Researcher: The target is a DUF4248 domain-containing protein from Bacteroides: MKEEKSTFTVRSYTKSELAHLYNPQLTLKNATQVLRRWILHNSELYAGLVHLGYQDRNRIFTPRQVQEIINYLGEP

The starting nanobody, numbered sequentially along its chain, is: QVQLQESGGGLVQAGGSLRLSCAASGSIDSNNMAGWYRQAPGKQREFVAISFRKHSNAAGSVKGRFTISRDNAKNTVYLQMNSLEPEDTAVYYCNVMDVTGDYWGQGTQVTVSA

Predicted structure:
């Protein structure tokens, strides 16, 4: 019996996809810029993502990178 | 525009506690990312704690000792610092980010004596 379908799933996401989940009222471009600012501002998060292979030009967050993001920012 | 003013810093002996406050001049709510950062002399500013929506987190070095909280009705962010160590000595800065802005306070000095 399903109660509701609000649960966030850890998997790979494009940067714009994940950013839009955090700020659905913004355009994909603006939401992506905001998420990037949040990541860069949180130096422990940024360092963890780099350790997991993150590069600023990558278009996709891997599942491990997504888990790291939600550990710091919470689920969208 | 949001202006932030920190208070509650001071001199405290190791093992002691302080509670920092950050009063915001504008409305803040759960969709603002609020945080505390610190900078010791000669070092880069480092992350201490954040609060965003129903989530909070703290840097590994202070986890279990420092707790961020917020009272959105009072437009205020707090940092409860327990079991202070000399290594916690720094200027502590409040930060609030919304979707358009990035706001910083002027900082409050915390000095922990051995």
């Amino acid at each position: 019996m399903k109660e509701e379908k609000s649960t966030f799933t850890v998997r790979s996401y494009t940067k714009s996809e994940l950013a839009h989940l955090y700020n659905p009222q913004l355009t994909l471009k603006n939401a992506t810029q905001v998420l990037r600012r949040w990541i860069l501002h949180n130096s422990e998060l940024y360092a963890g993502l780099v350790h997991l292979g993150y590069q600023d030009r990558n278009r996709i967050f891997t599942p491990r990178q997504v888990q790291e993001i939600i550990n710091y920012l919470g689920e969208p | 525009q949001v202006q932030l003013q920190e208070s509650g810093g001071g001199l405290v002996q190791a093992g002691g506690s302080l509670r920092l406050s950050c009063a915001a001049s504008g409305s803040i709510d759960s969709n603002n990312m609020a945080g505390w950062y610190r900078q010791a002399p000669g070092k880069q500013r480092e992350f201490v704690a954040i609060s965003f929506r129903k989530h909070s987190n703290a840097a590994g070095s202070v986890k279990g000792r420092f707790t961020i909280s917020r009272d959105n009705a009072k437009n205020t962010v707090y940092l409860q610092m327990n079991s202070l160590e000399p290594e916690d000595t720094a200027v502590y800065y409040c930060n609030v980010m919304d979707v358009t802005g990035d706001y910083w306070g002027q900082g409050t000095q915390v000095t922990v004596s051995a």

Modeller: All structures and binding effects here are computed from modelled interfaces, not measured.

Researcher: How do the binder replacements F52R and G101D change affinity for the target?

Modeller: They are predicted to raise it greatly, so this mutant becomes the reference. In CDR2, F52 rests against target Y22, W38 and L73. Arginine keeps the aromatic neighbours and adds hydrogen bonds to the backbone of target L73 and E75, where a helix ends and exposed carbonyls could suit its positive charge. Binder N31 takes over from R53 in bonding to target Y22's backbone and also bonds to target N23. Position 101 in CDR3 only grazes target R37 either way. The contacts point to R52, though the replacements are not separated.

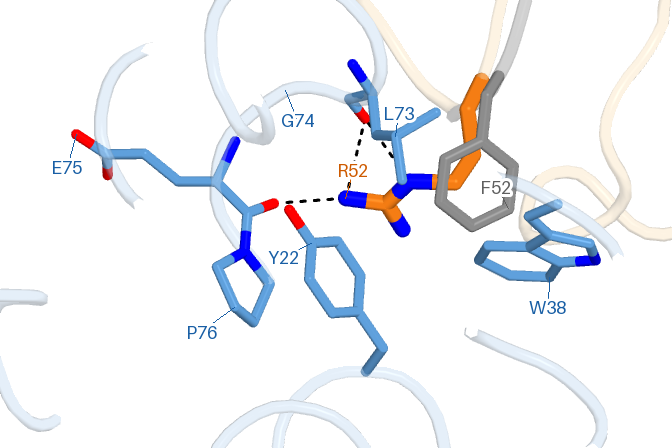
F52R, with the old side chain gray, the new one orange, and target residues including Y22, W38, L73 and E75 blue. Dashes in these pictures mark polar contacts in a single prediction; some don't hold up in repeat predictions, and the text doesn't count them.

Researcher: Rate V99T with T100A: helps, hurts, or neutral?

Modeller: Neutral in the prediction, so the reference stays. In CDR3, threonine 99 resembles valine in shape and keeps its contacts with target L26 and V34 and its backbone hydrogen bond to target R37. Position 100 remains peripheral. Binder D102 gains a salt bridge to target R37, while binder N57 loses contact with target Y72.

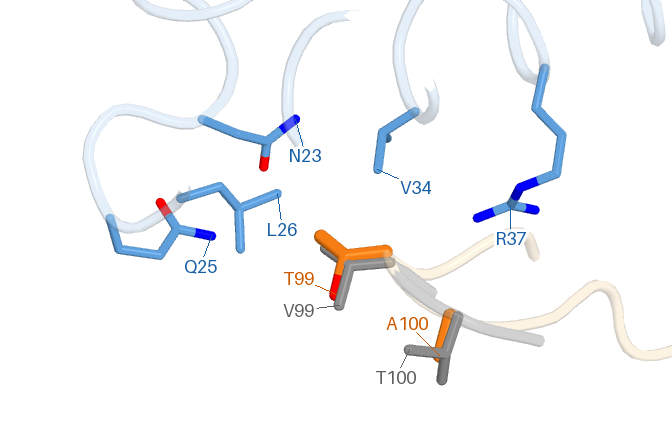
V99T and T100A beside target L26, V34 and R37.

Researcher: Is N95L with D101E a stronger binder, a weaker binder, or no change?

Modeller: No change is expected, and neither is kept. Leucine at CDR3 position 95 still lies against target H41 but gives up asparagine's hydrogen bond. E101 gains a backbone hydrogen bond to target R37, which also forms a salt bridge with binder D102, while binder F47 leaves target Y72. The gains and losses may cancel.

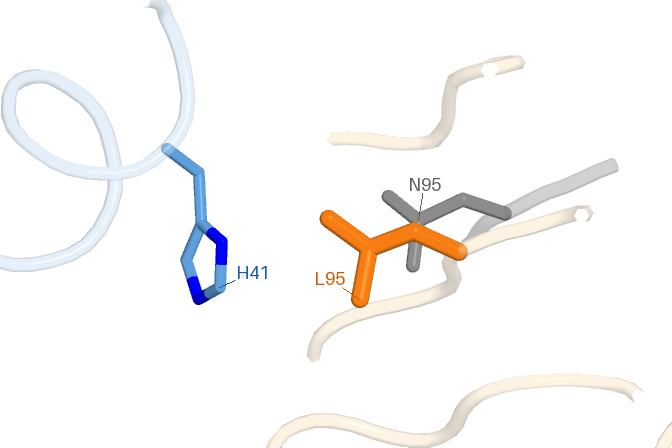
N95L beside target H41.

Researcher: What do N31D, I50T, R52Y and N95V do to affinity?

Modeller: They lower predicted affinity sharply. In the reference, N31 bonds to target Y22 and N23, I50 touches target Y72, R52 bonds to the target's helix end, and N95 bonds to target H41. The mutant cannot be placed reliably, so its contacts are unknown and no single replacement can be blamed.

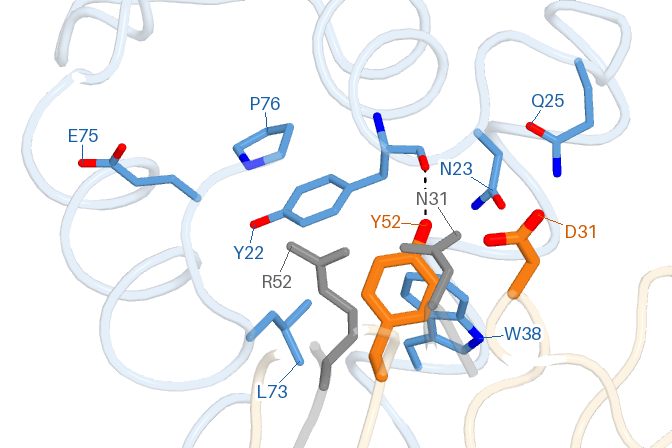
R52Y and N31D near target Y22, N23, W38 and L73.

Researcher: Does R52L with A59L help, hurt, or do neither?

Modeller: It hurts predicted binding. Leucine 52 retains only target W38, losing target Y22 and the backbone hydrogen bonds. Binder N31 cedes its bonds to R53, and binder M33 leaves target L73. In CDR2, L59 meets target E44 more fully than alanine does, apparently without making up the loss.

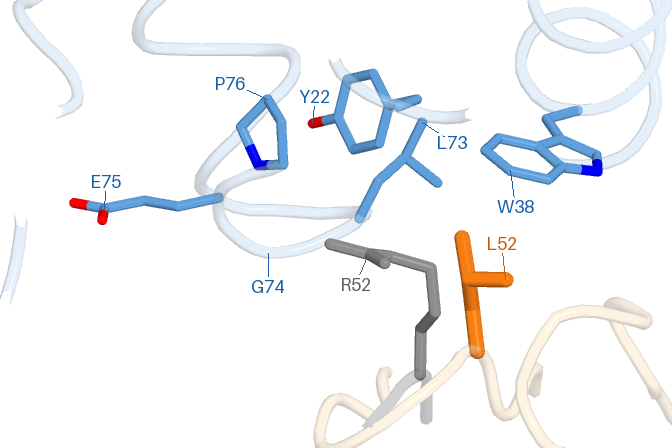
R52L among target Y22, W38, L73 and E75.

Researcher: Sort R52Y, R53E, A58T and D98Y together: stronger, weaker, or no change?

Modeller: Much weaker, as modelled, with no dependable bound arrangement. In the reference, R53 and A58 only skim target P76 and E44, respectively, and D98 makes a backbone hydrogen bond to target R37. Removing R52's bonding group is a plausible cause, but the others may contribute.

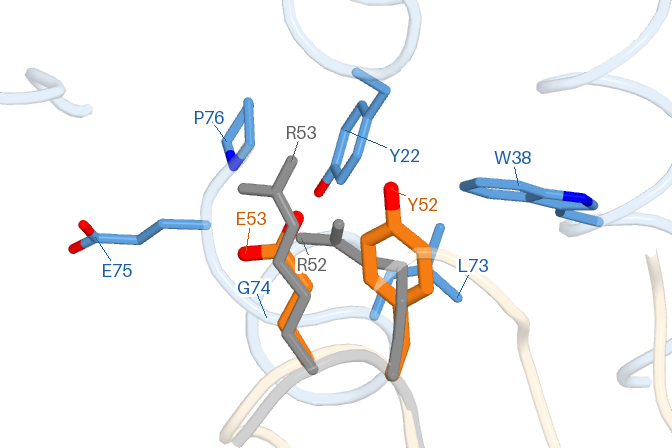
R52Y and R53E laid onto the reference pose, near target Y22, W38, E75 and P76.

Researcher: How does affinity respond to R52S, N57S, V99A and D102Q?

Modeller: It is predicted to fall steeply. Shorter side chains replace R52 at the target's helix end, N57 at target N71 and Y72, and V99 at target L26 and V34. D102 has little contact to lose. Trimming several interface residues could explain the fall, but the mutant's position is too uncertain to tell.

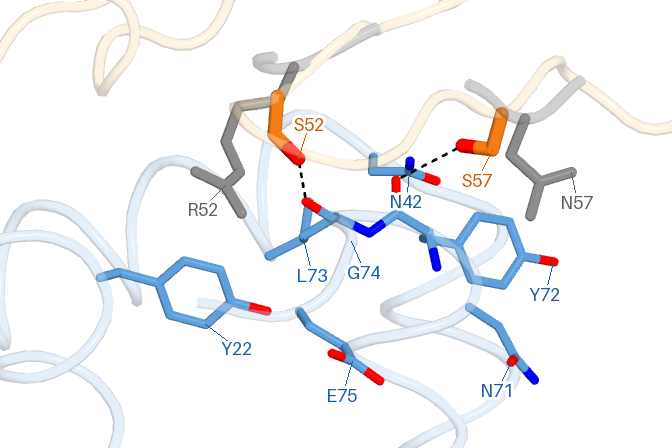
R52S and N57S near target Y22, N71, Y72 and L73.

Researcher: How would you rate N95F, V99D, T100F and D102P?

Modeller: They are expected to hurt. F100 reaches target N30, Q33, V34 and R37, well beyond threonine's range, but D99 loses valine's hold on target L26 and V34, and the backbone bonds from binder 98 and 99 to target R37 disappear. A charge probably suits that nonpolar patch poorly. F95 touches target H41 without the hydrogen bond, and position 102 stays marginal.

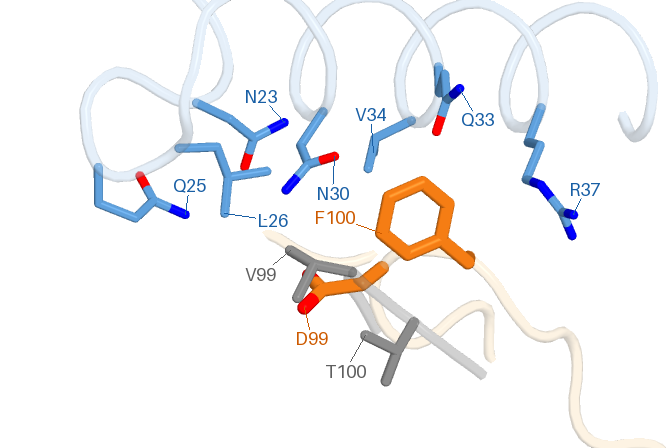
V99D and T100F beside target L26, N30, Q33, V34 and R37.

Researcher: Where do N57D, N95S, V99T and D102V fall: stronger, weaker, or unchanged?

Modeller: Weaker, by prediction. In CDR2, D57 loses asparagine's hydrogen bond to target N71's backbone and most contact with target Y72. S95 still bonds to target H41, though with less packing, T99 preserves valine's contacts, and V102 gains contact with target R37 and H41. Aspartate cannot donate a side-chain hydrogen bond to a carbonyl, which makes N57D a suspect, although it is not isolated.

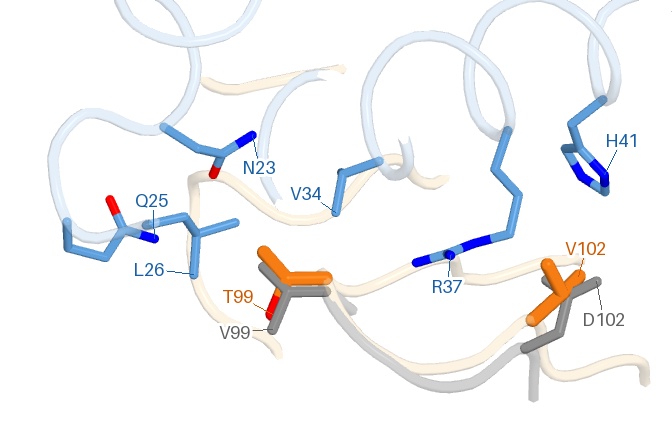
V99T and D102V beside target L26, V34, R37 and H41.

Researcher: How do R52Y and D102T change affinity?

Modeller: Computed affinity drops a long way. Tyrosine sits against target Y22 and W38 as arginine does, but makes no bonds to the backbone of target L73 and E75, and binder N31 loses its bonds too. T102 gains a hydrogen bond to target R37. This suggests that filling the space at 52 is not enough.

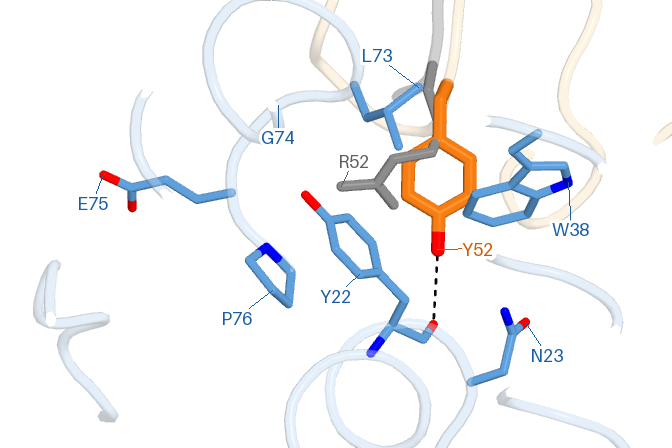
R52Y among target Y22, W38, L73 and E75.

Researcher: Rate I50V with R52Q: helps, hurts, or neutral?

Modeller: It is predicted to hurt badly. Valine shortens the CDR2 side chain that meets target Y72, while glutamine can donate hydrogen bonds but lacks arginine's reach and charge. Either could matter, and there is no trustworthy complex to inspect.

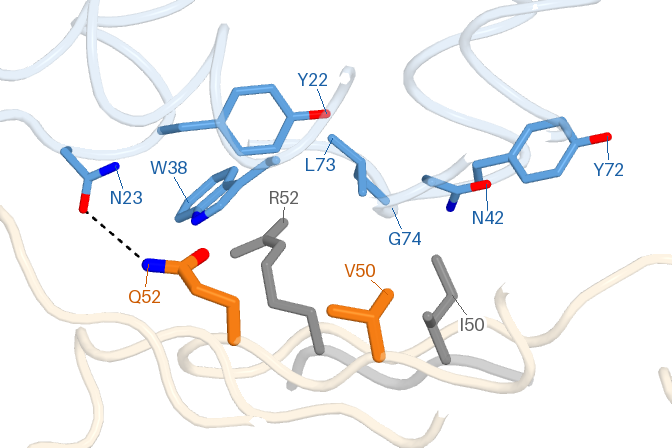
R52Q and I50V near target Y22, W38, Y72 and L73.

Researcher: Which bin takes M33G with R52S: stronger, weaker, or no change?

Modeller: Far weaker in the prediction. In the reference, CDR1's M33 leans on target W38 and L73, which R52 also contacts. Shrinking both probably leaves that surface uncovered, though the mutant's placement is unresolved.

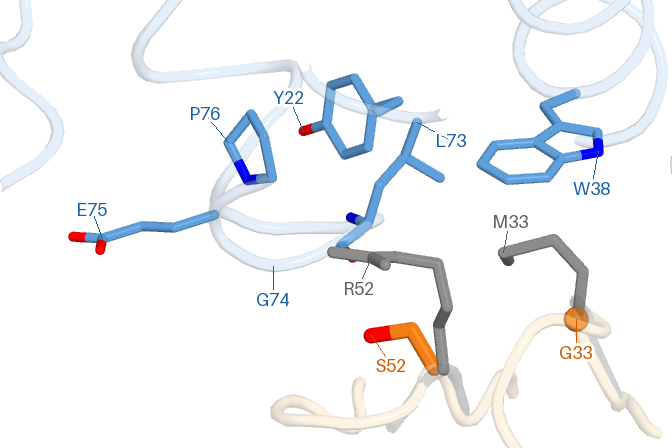
R52S and M33G laid onto the reference pose, near target Y22, W38 and L73.

Researcher: What happens to affinity with M33P and R52Y?

Modeller: It is expected to decline greatly. Proline keeps target W38 but loses target L73. Y52 bonds to the backbone of target Y22 instead of L73 and E75. Binder N31 loses its bonds, and binder H55 loses its bond to target N71. Tyrosine's new bond seems a poor exchange for all that.

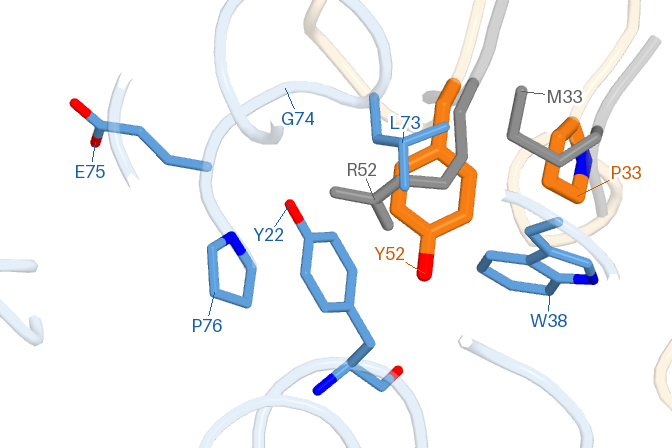
R52Y and M33P beside target Y22, W38 and L73.

Researcher: Do M33V and D101Y help, hurt, or make no difference?

Modeller: They help predicted binding greatly, and this mutant becomes the reference. Valine touches target W38 and L73 as methionine does, and position 101 still only brushes target R37. Elsewhere, binder H55 gains a bond to target I70's backbone and contact with target N71, and binder D98 gains a backbone bond to target W38. Binder R52, N57 and G60 lose interactions with target W38, Y72 and E44, respectively. The smaller valine may let the loops settle differently, but the contacts do not establish which replacement is responsible.

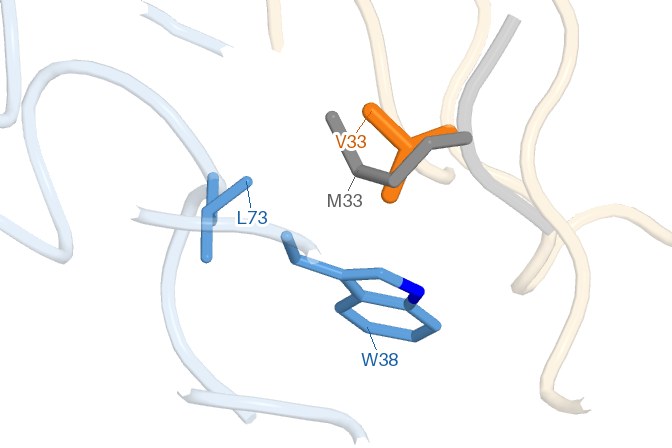
M33V beside target W38 and L73.

Researcher: Sort V33P, R52Y, V99T and Y101D: stronger, weaker, or no change?

Modeller: Much weaker, as computed. P33 loses target L73, Y52 gains target W38 but lacks arginine's bonds to the helix end, and T99 holds only target L26. Position 101 stays at the fringe, and binder N31 loses its bond to target N23. The losses around target L73 echo the earlier proline and tyrosine pairing.

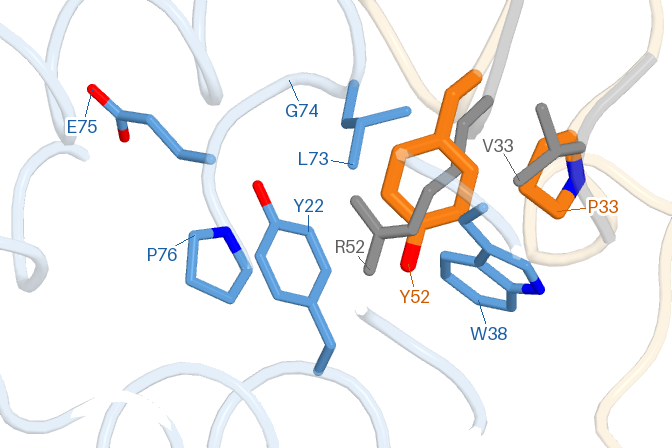
R52Y and V33P among target Y22, W38, L73 and E75.

Researcher: How do R52I and Y101H affect affinity?

Modeller: The prediction is a large decrease, with no convincing docking. Y101 scarcely meets the target in the reference, whereas R52 makes hydrogen bonds that isoleucine's side chain cannot, so position 52 is the likelier cause.

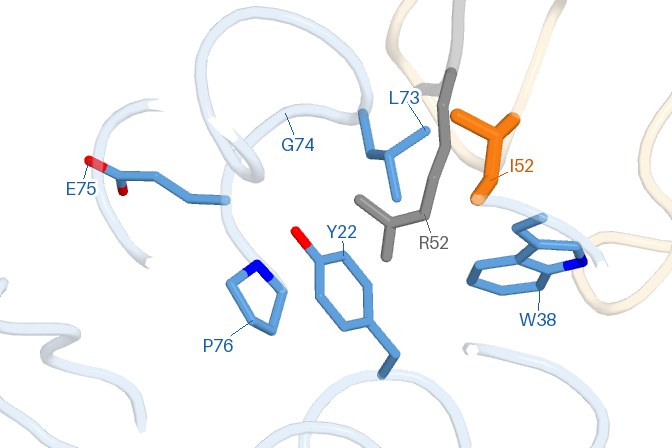
R52I near target Y22, L73 and E75.

Researcher: Rate V99T with T100V: helps, hurts, or neutral?

Modeller: Neutral, as modelled, so the reference stands. Threonine 99 reproduces valine's interactions with target L26, V34 and R37, and position 100 hardly reaches target R37 with either side chain.

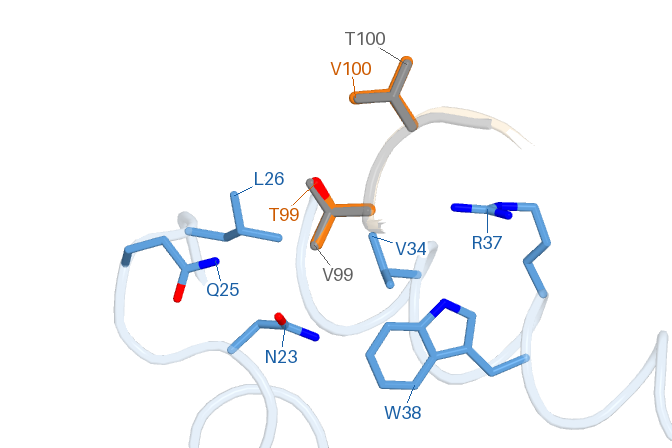
V99T and T100V beside target L26, V34 and R37.

Researcher: Do N32D, V99T, T100V and Y101D give a stronger binder, a weaker one, or no change?

Modeller: A stronger one is predicted, and it becomes the reference. D101 makes a backbone hydrogen bond to target R37 that Y101 lacks, and its negative charge may complement that arginine. Position 32 in CDR1 has no lasting target contact before or after, and contacts at 99 and 100 are unchanged. Since V99T with T100V is neutral, the gain probably involves N32D, Y101D or both.

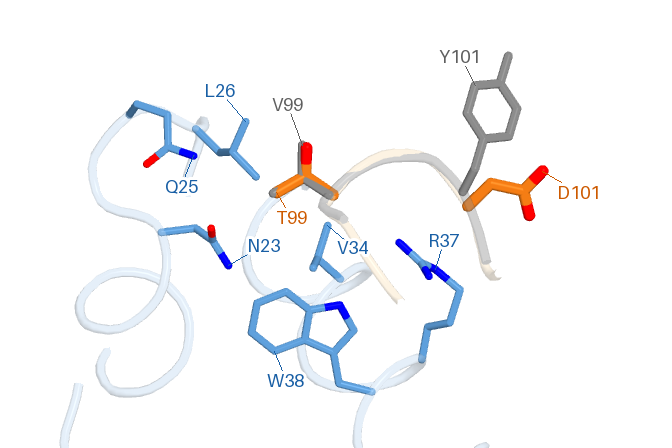
V99T and Y101D beside target L26, V34, R37 and W38.

Researcher: How do R52F and T99M change affinity?

Modeller: They are predicted to lower it greatly, and neither is kept. Phenylalanine contacts target Y22, W38 and L73 but forfeits arginine's backbone bonds. Binder N31 loses its bonds, and binder V33 leaves target L73. M99 trades target L26 for N23 while keeping V34 and R37. Much of this reverses the changes seen with F52R, although T99M may share the blame.

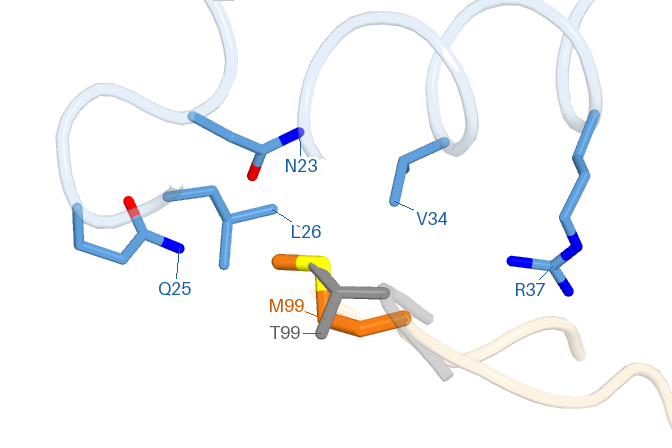
T99M beside target N23, L26, V34 and R37.

Researcher: Which design is best overall?

Modeller: The one carrying N32D, M33V, F52R, V99T, T100V and G101D, which has a confidently modelled interface and is predicted to bind far better than the start: QVQLQESGGGLVQAGGSLRLSCAASGSIDSNDVAGWYRQAPGKQREFVAISRRKHSNAAGSVKGRFTISRDNAKNTVYLQMNSLEPEDTAVYYCNVMDTVDDYWGQGTQVTVSA

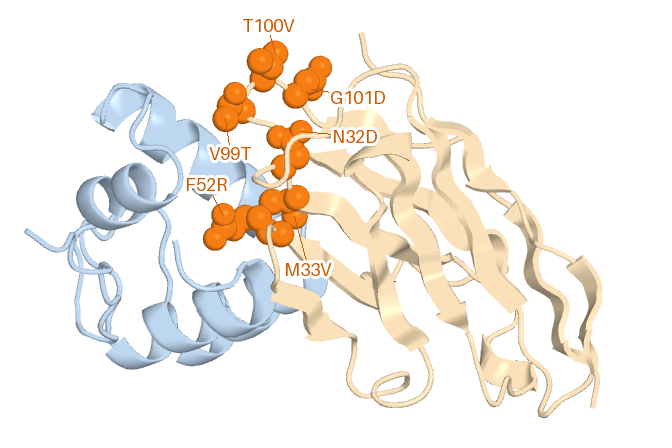
The final complex, with the target pale blue, the binder pale orange, and side chains that differ from the start as orange spheres.

Researcher: What does this target want from a binder?

Modeller: The predictions most consistently favor arginine at binder 52, bonding to the backbone of target L73 and E75, accompanied by binder N31 bonding to target Y22 and N23. Every mutant that replaces this arginine fares worse, though each carries other replacements.

Nearby, they favor a hydrophobic residue at 33, valine in the best design, covering target W38 and L73. That design also retains I50 against target Y72, M97 against target W38, and the hydrogen-bond donors H55 and N57 facing target N71's backbone. In CDR3, valine or threonine at 99 suits target L26 and V34, while backbone bonds and the acidic D102 engage target R37. Positions 100 and 101 appear more tolerant.

They argue against aromatic, aliphatic or shorter polar residues at 52 and, less firmly because other replacements come with them, against glycine or proline at 33 and aspartate at 57 or 99.